The target is a DUF4911 domain-containing protein from Halobacteroidaceae, possibly a single domain of it.

Target sequence: MTSTSIIKIKVPKQELAFIDKIIKAYEGLAMVTVIGTEGEIGLLRLEVTSGTKEDILKIIKDLQKKVNLEIVKK

Starting antibody Fv, numbered sequentially along each chain: VH: QVKLVESGGGVVQPGRSLRLSCEASGFTDDDDDMHWVRQAPGKGLEWVAVIEQDTGIIYYADSVKGRFTISRDNSKNTVFMQMDSLRAEDTAVYYCHRYDVEGDYYFDYWGQGTLVTVSS VL: DIQMTQSPSTLSASVGDRVTITCRASQSINKALAWYQQKAGKAPKLLIYKASTLASGVPSRFSGSGSETDFTLTISSLQPDDVATYYCQQQKTSPLTFGQGTKVEIK

The two are predicted to dock like this:
Amino acid sequence: MTSTSIIKIKVPKQELAFIDKIIKAYEGLAMVTVIGTEGEIGLLRLEVTSGTKEDILKIIKDLQKKVNLEIVKK
Amino acid sequence: QVKLVESGGGVVQPGRSLRLSCEASGFTDDDDDMHWVRQAPGKGLEWVAVIEQDTGIIYYADSVKGRFTISRDNSKNTVFMQMDSLRAEDTAVYYCHRYDVEGDYYFDYWGQGTLVTVSS
Amino acid sequence: DIQMTQSPSTLSASVGDRVTITCRASQSINKALAWYQQKAGKAPKLLIYKASTLASGVPSRFSGSGSETDFTLTISSLQPDDVATYYCQQQKTSPLTFGQGTKVEIK
């Protein structure tokens, strides 16, 4: 069994669908949940494994170059 | 020993308020999100709300939005749900729920539930 | 909001039978689907998460499959201990909605 880890990110609400589609394109790396919103900011919970965590973090860092994204737990 | 304990249920008239508590103990990981789930007598499960523990961001089901308010005491691992303007359809057993996902195992934890009865 | 529809509402089978419960989401949820078991008078218990991953301590006769909108929980050989109501829940986006439940009985 592979250990599960949780990554949490904040993104602008209008970017939620875009971020979800990008992560989905890397199928098998993470399961994404839209937890909720606070004002114009959405919170995503990403369930990753010990084997996929670094790959997902690299994708998130690349996304930070394109969208206003904050990692709040890694 | 890991556990969740709900309290604060009771019998109240429509339009009144109750405050539920969910106390978490024995968890060793960073907290996963804390959810409230309710079940009316003889009915299915209904998701009510979530609080994300690291940021305090909260989401409510439409059926309770504007009437229920979640807050927390981080130092005591306790989440509260203030339930205002209660209606007969809010009658249910209320559970708090979270996962333990920081180990080699993936478990979920539920409290025992606390009964809220809204009746004239 | 994403609606979850379970089928059947009630299922009666014999010990040793293969049991299949289905769950359909009103829109794609990728693999963000959990299955719960609830016995009378008890809190629910997680069986499957991410559509097909067994939770810790769950017997191997339970399995899950599916993606996007159509999901299945299978019990390969029904046991008396499996008498319960089963719920699916989508975990794609809040509100994290449940199906209406499937009551499984032994005939």

All structures and outcomes here are computed rather than measured, and real binding may differ.

Let's talk about heavy E52D. It is predicted to help binding and becomes the current lead. In CDR-H2, the aspartate keeps the glutamate's salt bridge to target K8 and its packing against K8 and L43. Nearby, heavy D54 now rests against K8, and light K50 pairs with target E47, while heavy D33 and G103 lose links to target R45 and S3. A shorter acid may seat the loop better around K8, though its own contacts do not explain the gain.

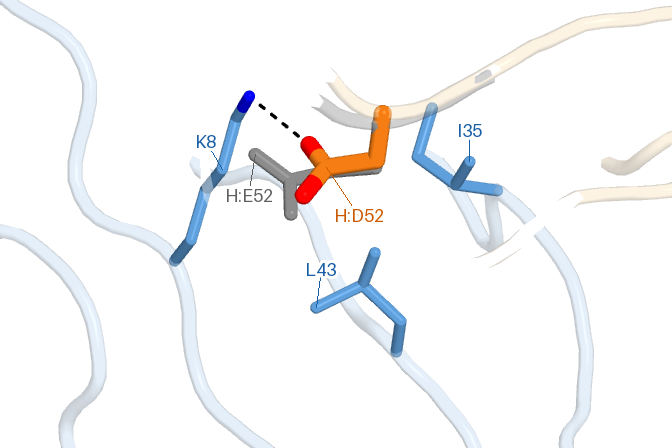
Heavy E52D beside target K8, I35 and L43, with the old side chain gray, the new one orange and target residues blue. In every panel, a dashed line is a polar contact in that particular model; the text follows the consensus of the predictions, so the two can differ.

With heavy I57F + light N30D + light T93I applied, predicted binding is enhanced, and all three changes join the current lead. Heavy F57 keeps the isoleucine's contacts with target E38 and L43 and extends to T37. In CDR-L1, D30 turns a hydrogen bond with target K24 into a salt bridge, although it lies near the like charge of target D20. In CDR-L3, I93 meets target V34 as the threonine did, but with a wholly nonpolar side chain. Each is a plausible contributor, and none can be credited alone.

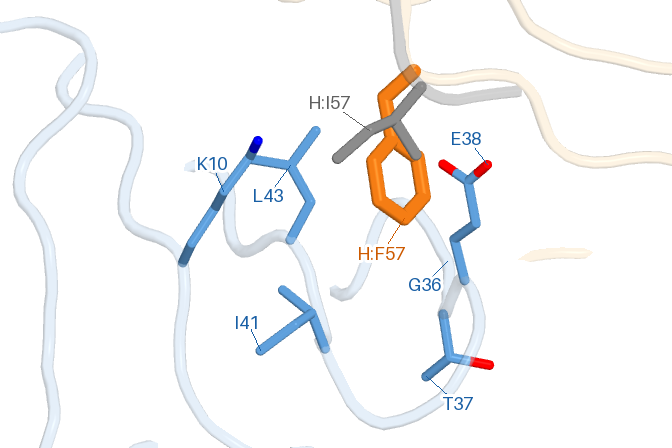
Heavy I57F with target K10, G36, T37, E38, I41 and L43.

Heavy D31Y + heavy D104E + light S94I brings a large predicted decline in affinity from the current lead. In CDR-H1, Y31 gives up the aspartate's salt bridge to target K73 and its backbone hydrogen bond to K8. In CDR-H3, E104 loses a hydrogen bond to target S3 and only grazes the N-terminus. Light I94 keeps its backbone pairing with target V34 but trades the serine's hydrogen bond to the I35 backbone for packing. Polar links disappear at all three sites, so the cost cannot be assigned to one.

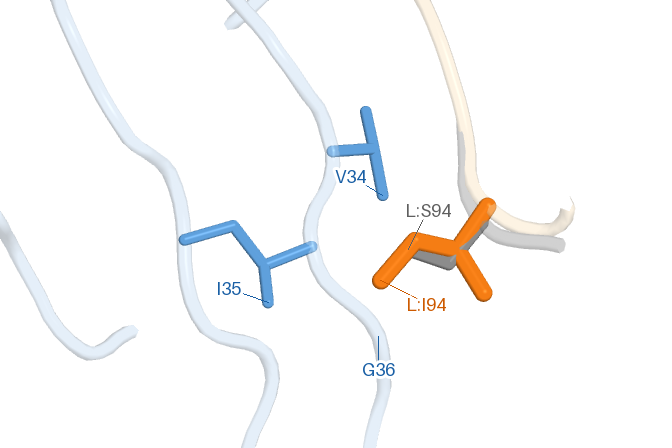
Light S94I with target V34, I35 and G36.

The light L96F variant's modelled affinity rises above the current lead's, and the change is carried forward. The leucine in CDR-L3 has no lasting contact with the target, whereas the phenylalanine reaches T33 and I35. The larger ring seems to fill space against this strand, right beside the backbone pairing at V34. Contacts also shift elsewhere: heavy G103 and Y106 gain hydrogen bonds to target T4 and E47, while heavy E102 loses a salt bridge to K73.

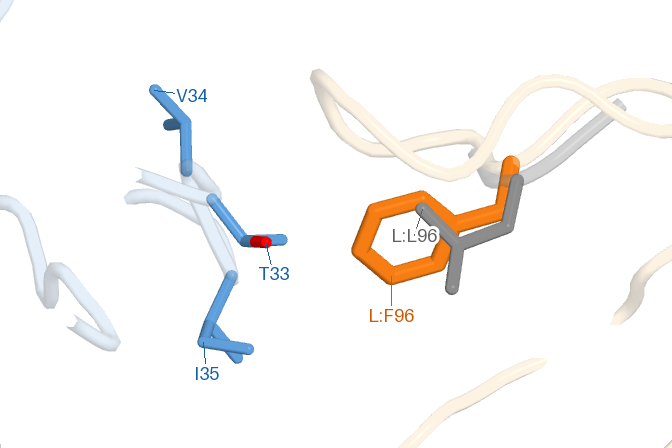
Light L96F with target T33, V34 and I35.

The light K92R variant shows essentially unchanged predicted binding, so K92 stays. Arginine reproduces the lysine's salt bridge to target D20, its hydrogen bond to the V32 backbone and its backbone pairing with V34. It also brings positive charge close to target K24, and light E68 loses its salt bridge to that residue. Either basic side chain appears to serve.

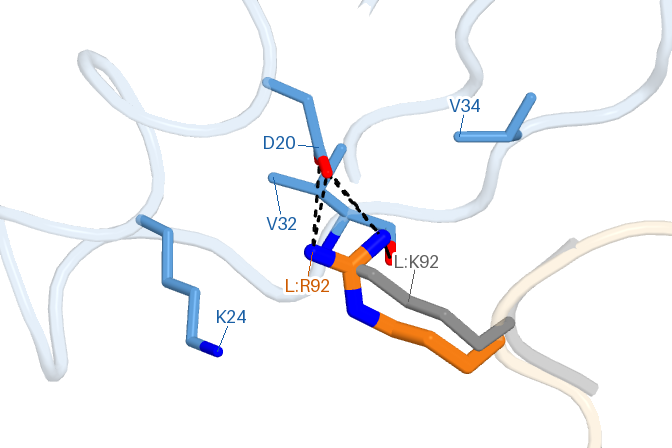
Light K92R with target D20, K24, V32 and V34.

In the modelled complex, the heavy Q53L variant is expected to bind about as favorably as the current lead and is set aside. Although position 53 lies between two CDR-H2 acids that engage target K8, neither glutamine nor leucine makes a steady target contact. The added hydrophobic surface evidently has nothing to bury against.

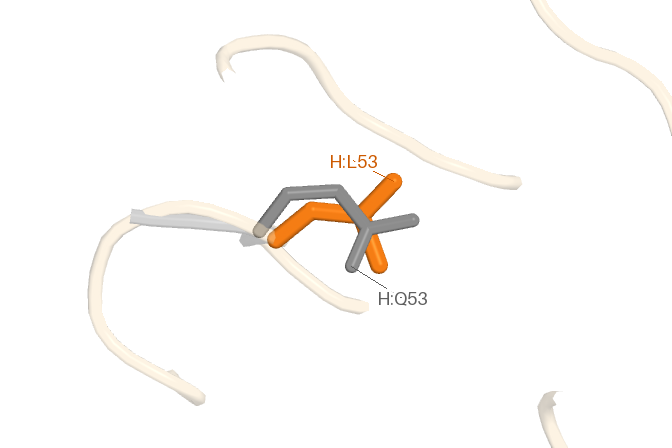
Heavy Q53L, with no target residue close enough to be drawn.

Next is light A32L, which is not predicted to change binding appreciably and is not kept. The CDR-L1 alanine only brushes target M31, while leucine packs against it. Heavy Y59 meanwhile loses contact with target T37. Leucine suits methionine chemically, but any benefit seems too small to register or is offset elsewhere.

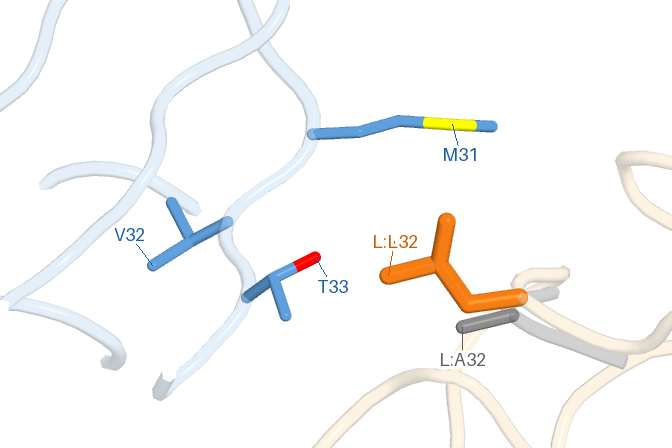
Light A32L with target M31, V32 and T33.

With heavy D30E applied, computed binding is maintained, and the current lead stands. The CDR-H1 aspartate makes only glancing contact with target K73, and the glutamate has no stable contact at all. Lengthening the acid creates no salt bridge, which suggests that this position is peripheral.

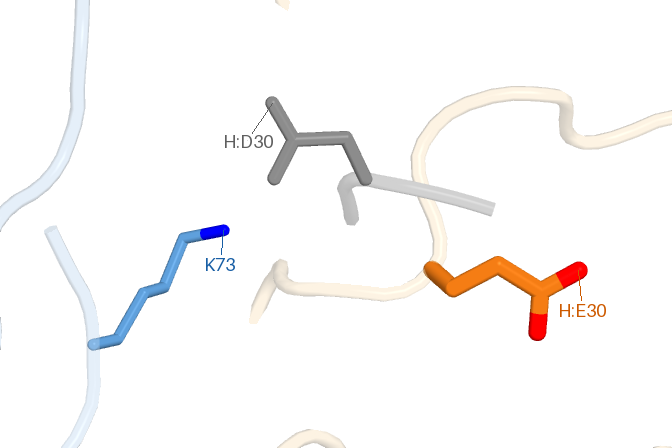
Heavy D30E with target K73.

For heavy D54S, predicted affinity shows no real departure from the current lead, which keeps D54. The aspartate packs against target K8 and K73 and forms salt bridges with both, whereas serine offers just a hydrogen bond to K8. Heavy D33 regains a salt bridge to target R45, which may compensate. With heavy D33 and D52 also serving K8 in the current lead, this acid may be partly redundant.

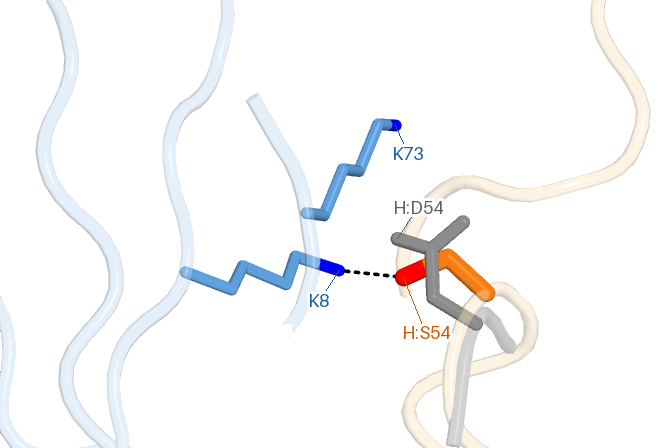
Heavy D54S with target K8 and K73.

The heavy F57P variant's expected affinity sinks below the current lead's, so the change is dropped. Phenylalanine lies across target G36, T37, E38 and L43, and proline holds none of these contacts. Heavy Y59 picks up I35 and L43 without making good the loss. The likely cause is the missing broad side chain, although proline may also constrain the CDR-H2 backbone.

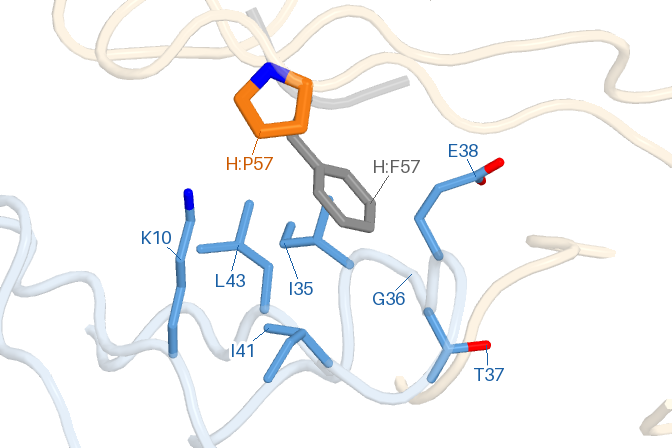
Heavy F57P with target K10, I35, G36, T37, E38, I41 and L43.

The heavy D31E + heavy F57W + light K31F variant shows much the same computed binding as the current lead and is not adopted. Heavy W57 keeps target E38 and L43 while exchanging G36 and T37 for K10 and I41. Heavy E31 loses the aspartate's faint contact with target K73, and light F31 packs against target M31, which the lysine only skims. A larger aromatic seems to fit at heavy 57, though opposing effects could be hidden in the combination.

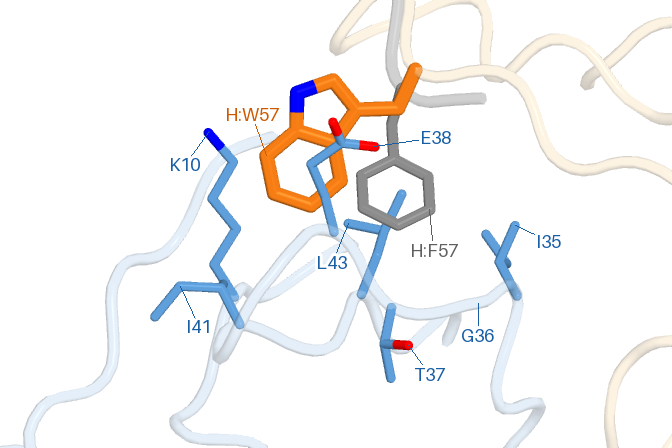
Heavy F57W with target K10, I35, G36, T37, E38, I41 and L43.

The heavy F57H + heavy G103H + light F96I variant is predicted to bind less favorably than the current lead and is discarded. Heavy H57 replaces the phenylalanine's broad packing with a hydrogen bond to target E38. Heavy H103 still bonds to target T4 through its backbone, as glycine does. Light I96 falls out of contact with target T33 and I35, and light Q91 loses its hydrogen bond to T33. Removing both phenylalanines is a plausible cause, consistent with the earlier single changes at these positions, but the shares cannot be separated.

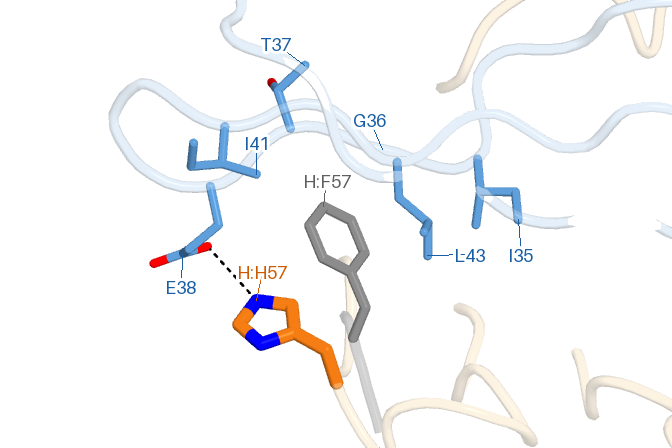
Heavy F57H with target I35, G36, T37, E38, I41 and L43.

Consider light S94L. It is predicted to hurt binding severely, and the serine stays. Like isoleucine before it, leucine preserves the backbone pairing with target V34 and packs against I35, but cannot hydrogen-bond to the I35 backbone. Light F96 also loses I35, and heavy Y59 loses target T37. This site appears to need a small polar side chain that satisfies the strand's backbone without crowding its neighbors. The result also makes light S94I a likely contributor to the earlier decline.

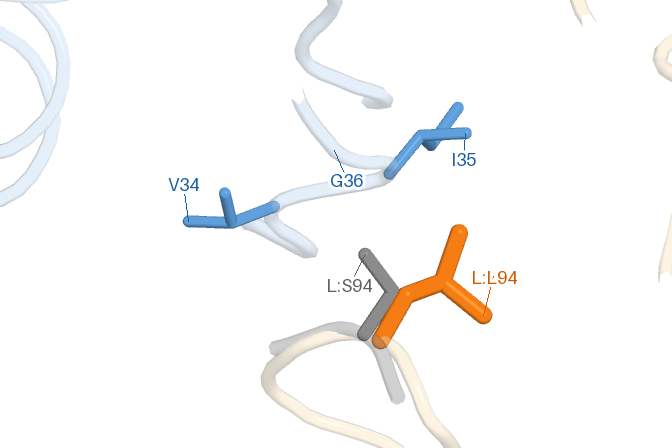
Light S94L with target V34, I35 and G36.

With heavy D52W + light K31L + light F96L applied, modelled binding is much reduced, and the current lead is retained. Heavy W52 touches target K8, I35, L43 and L44 but forfeits the salt bridge to K8, while heavy D54 and T55 lose packing against target K73 and V72. Light L31 makes no steady contact, and light L96 loses I35 and scarcely reaches T33. That reversal undoes an earlier gain, so the tryptophan cannot take all the blame, although a bulky neutral ring seems a poor replacement for an acid facing lysine.

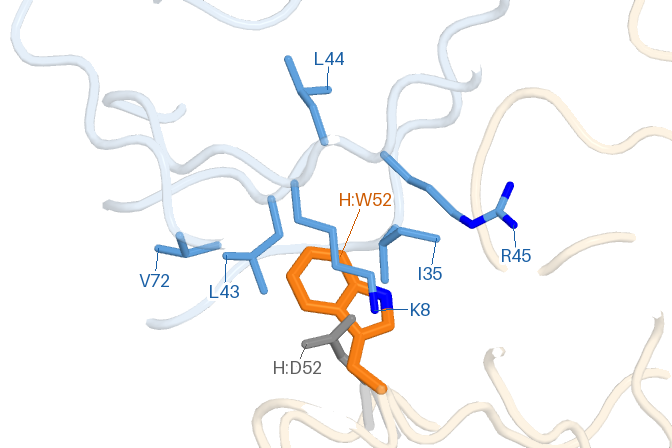
Heavy D52W with target K8, I35, L43, L44, R45 and V72.

For light K31F alone, expected affinity does not depart noticeably from the current lead, so the lysine remains. The CDR-L1 ring again turns a marginal contact with target M31 into packing, with no shifts elsewhere. As with light A32L, covering more of this methionine appears to earn little.

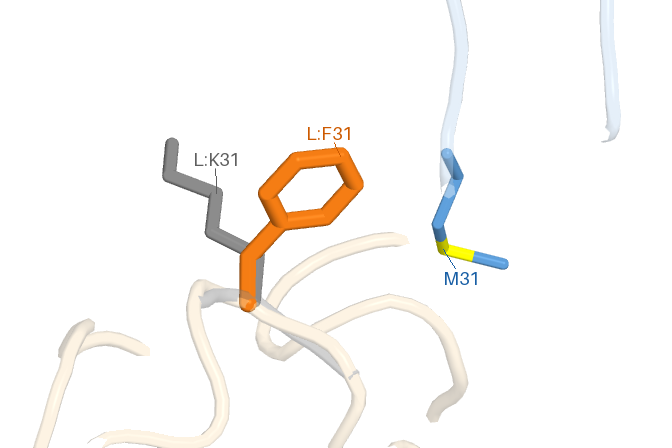
Light K31F with target M31.

The light S28G variant's computed affinity stays level with the current lead's, and the change is not taken up. The CDR-L1 serine just grazes target K24, and glycine has no persistent contact. So slight a touch apparently contributes little.

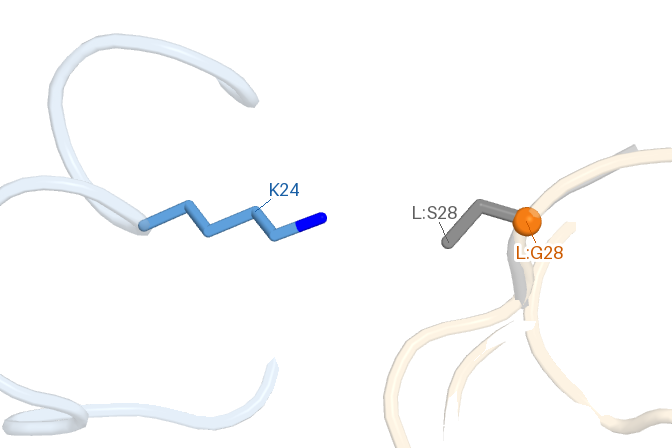
Light S28G with target K24.

The light D30Y variant shows poorer predicted binding and is left behind. Tyrosine still packs against target K24 and removes the like charge near D20, but it loses the salt bridge to K24. On this helix, pairing with the lysine seems to outweigh any repulsion from the nearby aspartate.

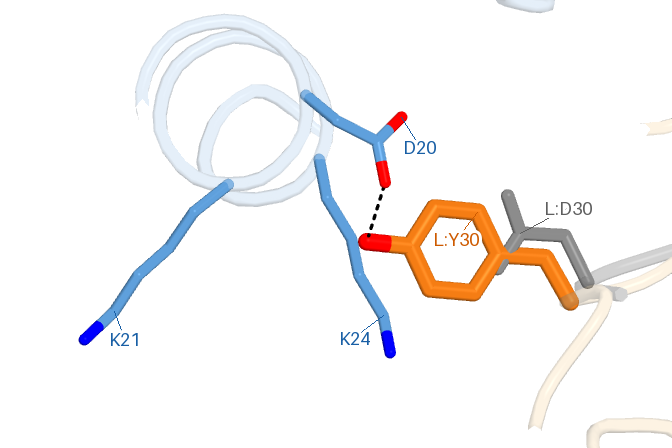
Light D30Y with target D20, K21 and K24.

The best design overall carries heavy E52D + heavy I57F + light N30D + light T93I + light L96F. It is predicted to bind far better than the starting antibody, with a confidently modelled interface.

Final sequences: VH: QVKLVESGGGVVQPGRSLRLSCEASGFTDDDDDMHWVRQAPGKGLEWVAVIDQDTGFIYYADSVKGRFTISRDNSKNTVFMQMDSLRAEDTAVYYCHRYDVEGDYYFDYWGQGTLVTVSS VL: DIQMTQSPSTLSASVGDRVTITCRASQSIDKALAWYQQKAGKAPKLLIYKASTLASGVPSRFSGSGSETDFTLTISSLQPDDVATYYCQQQKISPFTFGQGTKVEIK

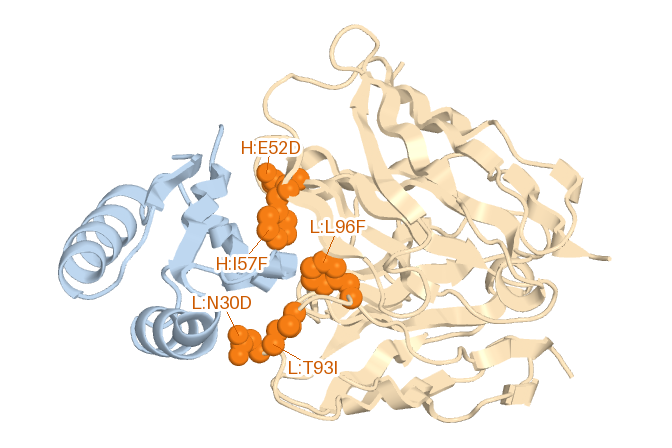
The final complex, with the target pale blue, the binder pale orange and side chains that differ from the start as orange spheres.

The predictions favor a binder that pairs CDR-L3 with the target strand from V32 to I35. Light Q91, K92 and S94 supply the hydrogen bonds, with a basic side chain at 92 for target D20 and serine at 94 for the I35 backbone. Light I93 covers target V34, and phenylalanine at light 96 reaches T33 and I35. At heavy 57, a large aromatic is favored over target E38 and L43, with heavy Y59 alongside on G36 and T37.

Around this core, the predictions favor acids facing the target's lysines, particularly aspartate at heavy 52 for K8 and at light 30 for K24. Heavy D32 and light K50 add salt bridges to target R45 and E47, while the charge at heavy 54 appears dispensable. The predictions disfavor bulky hydrophobes at light 94, aliphatic replacements at light 96, proline at heavy 57 and tyrosine at light 30, and, less certainly, histidine at heavy 57 and tryptophan at heavy 52. Extra packing on target M31 and the changes tried at heavy 30, heavy 53 and light 28 bring no predicted gain.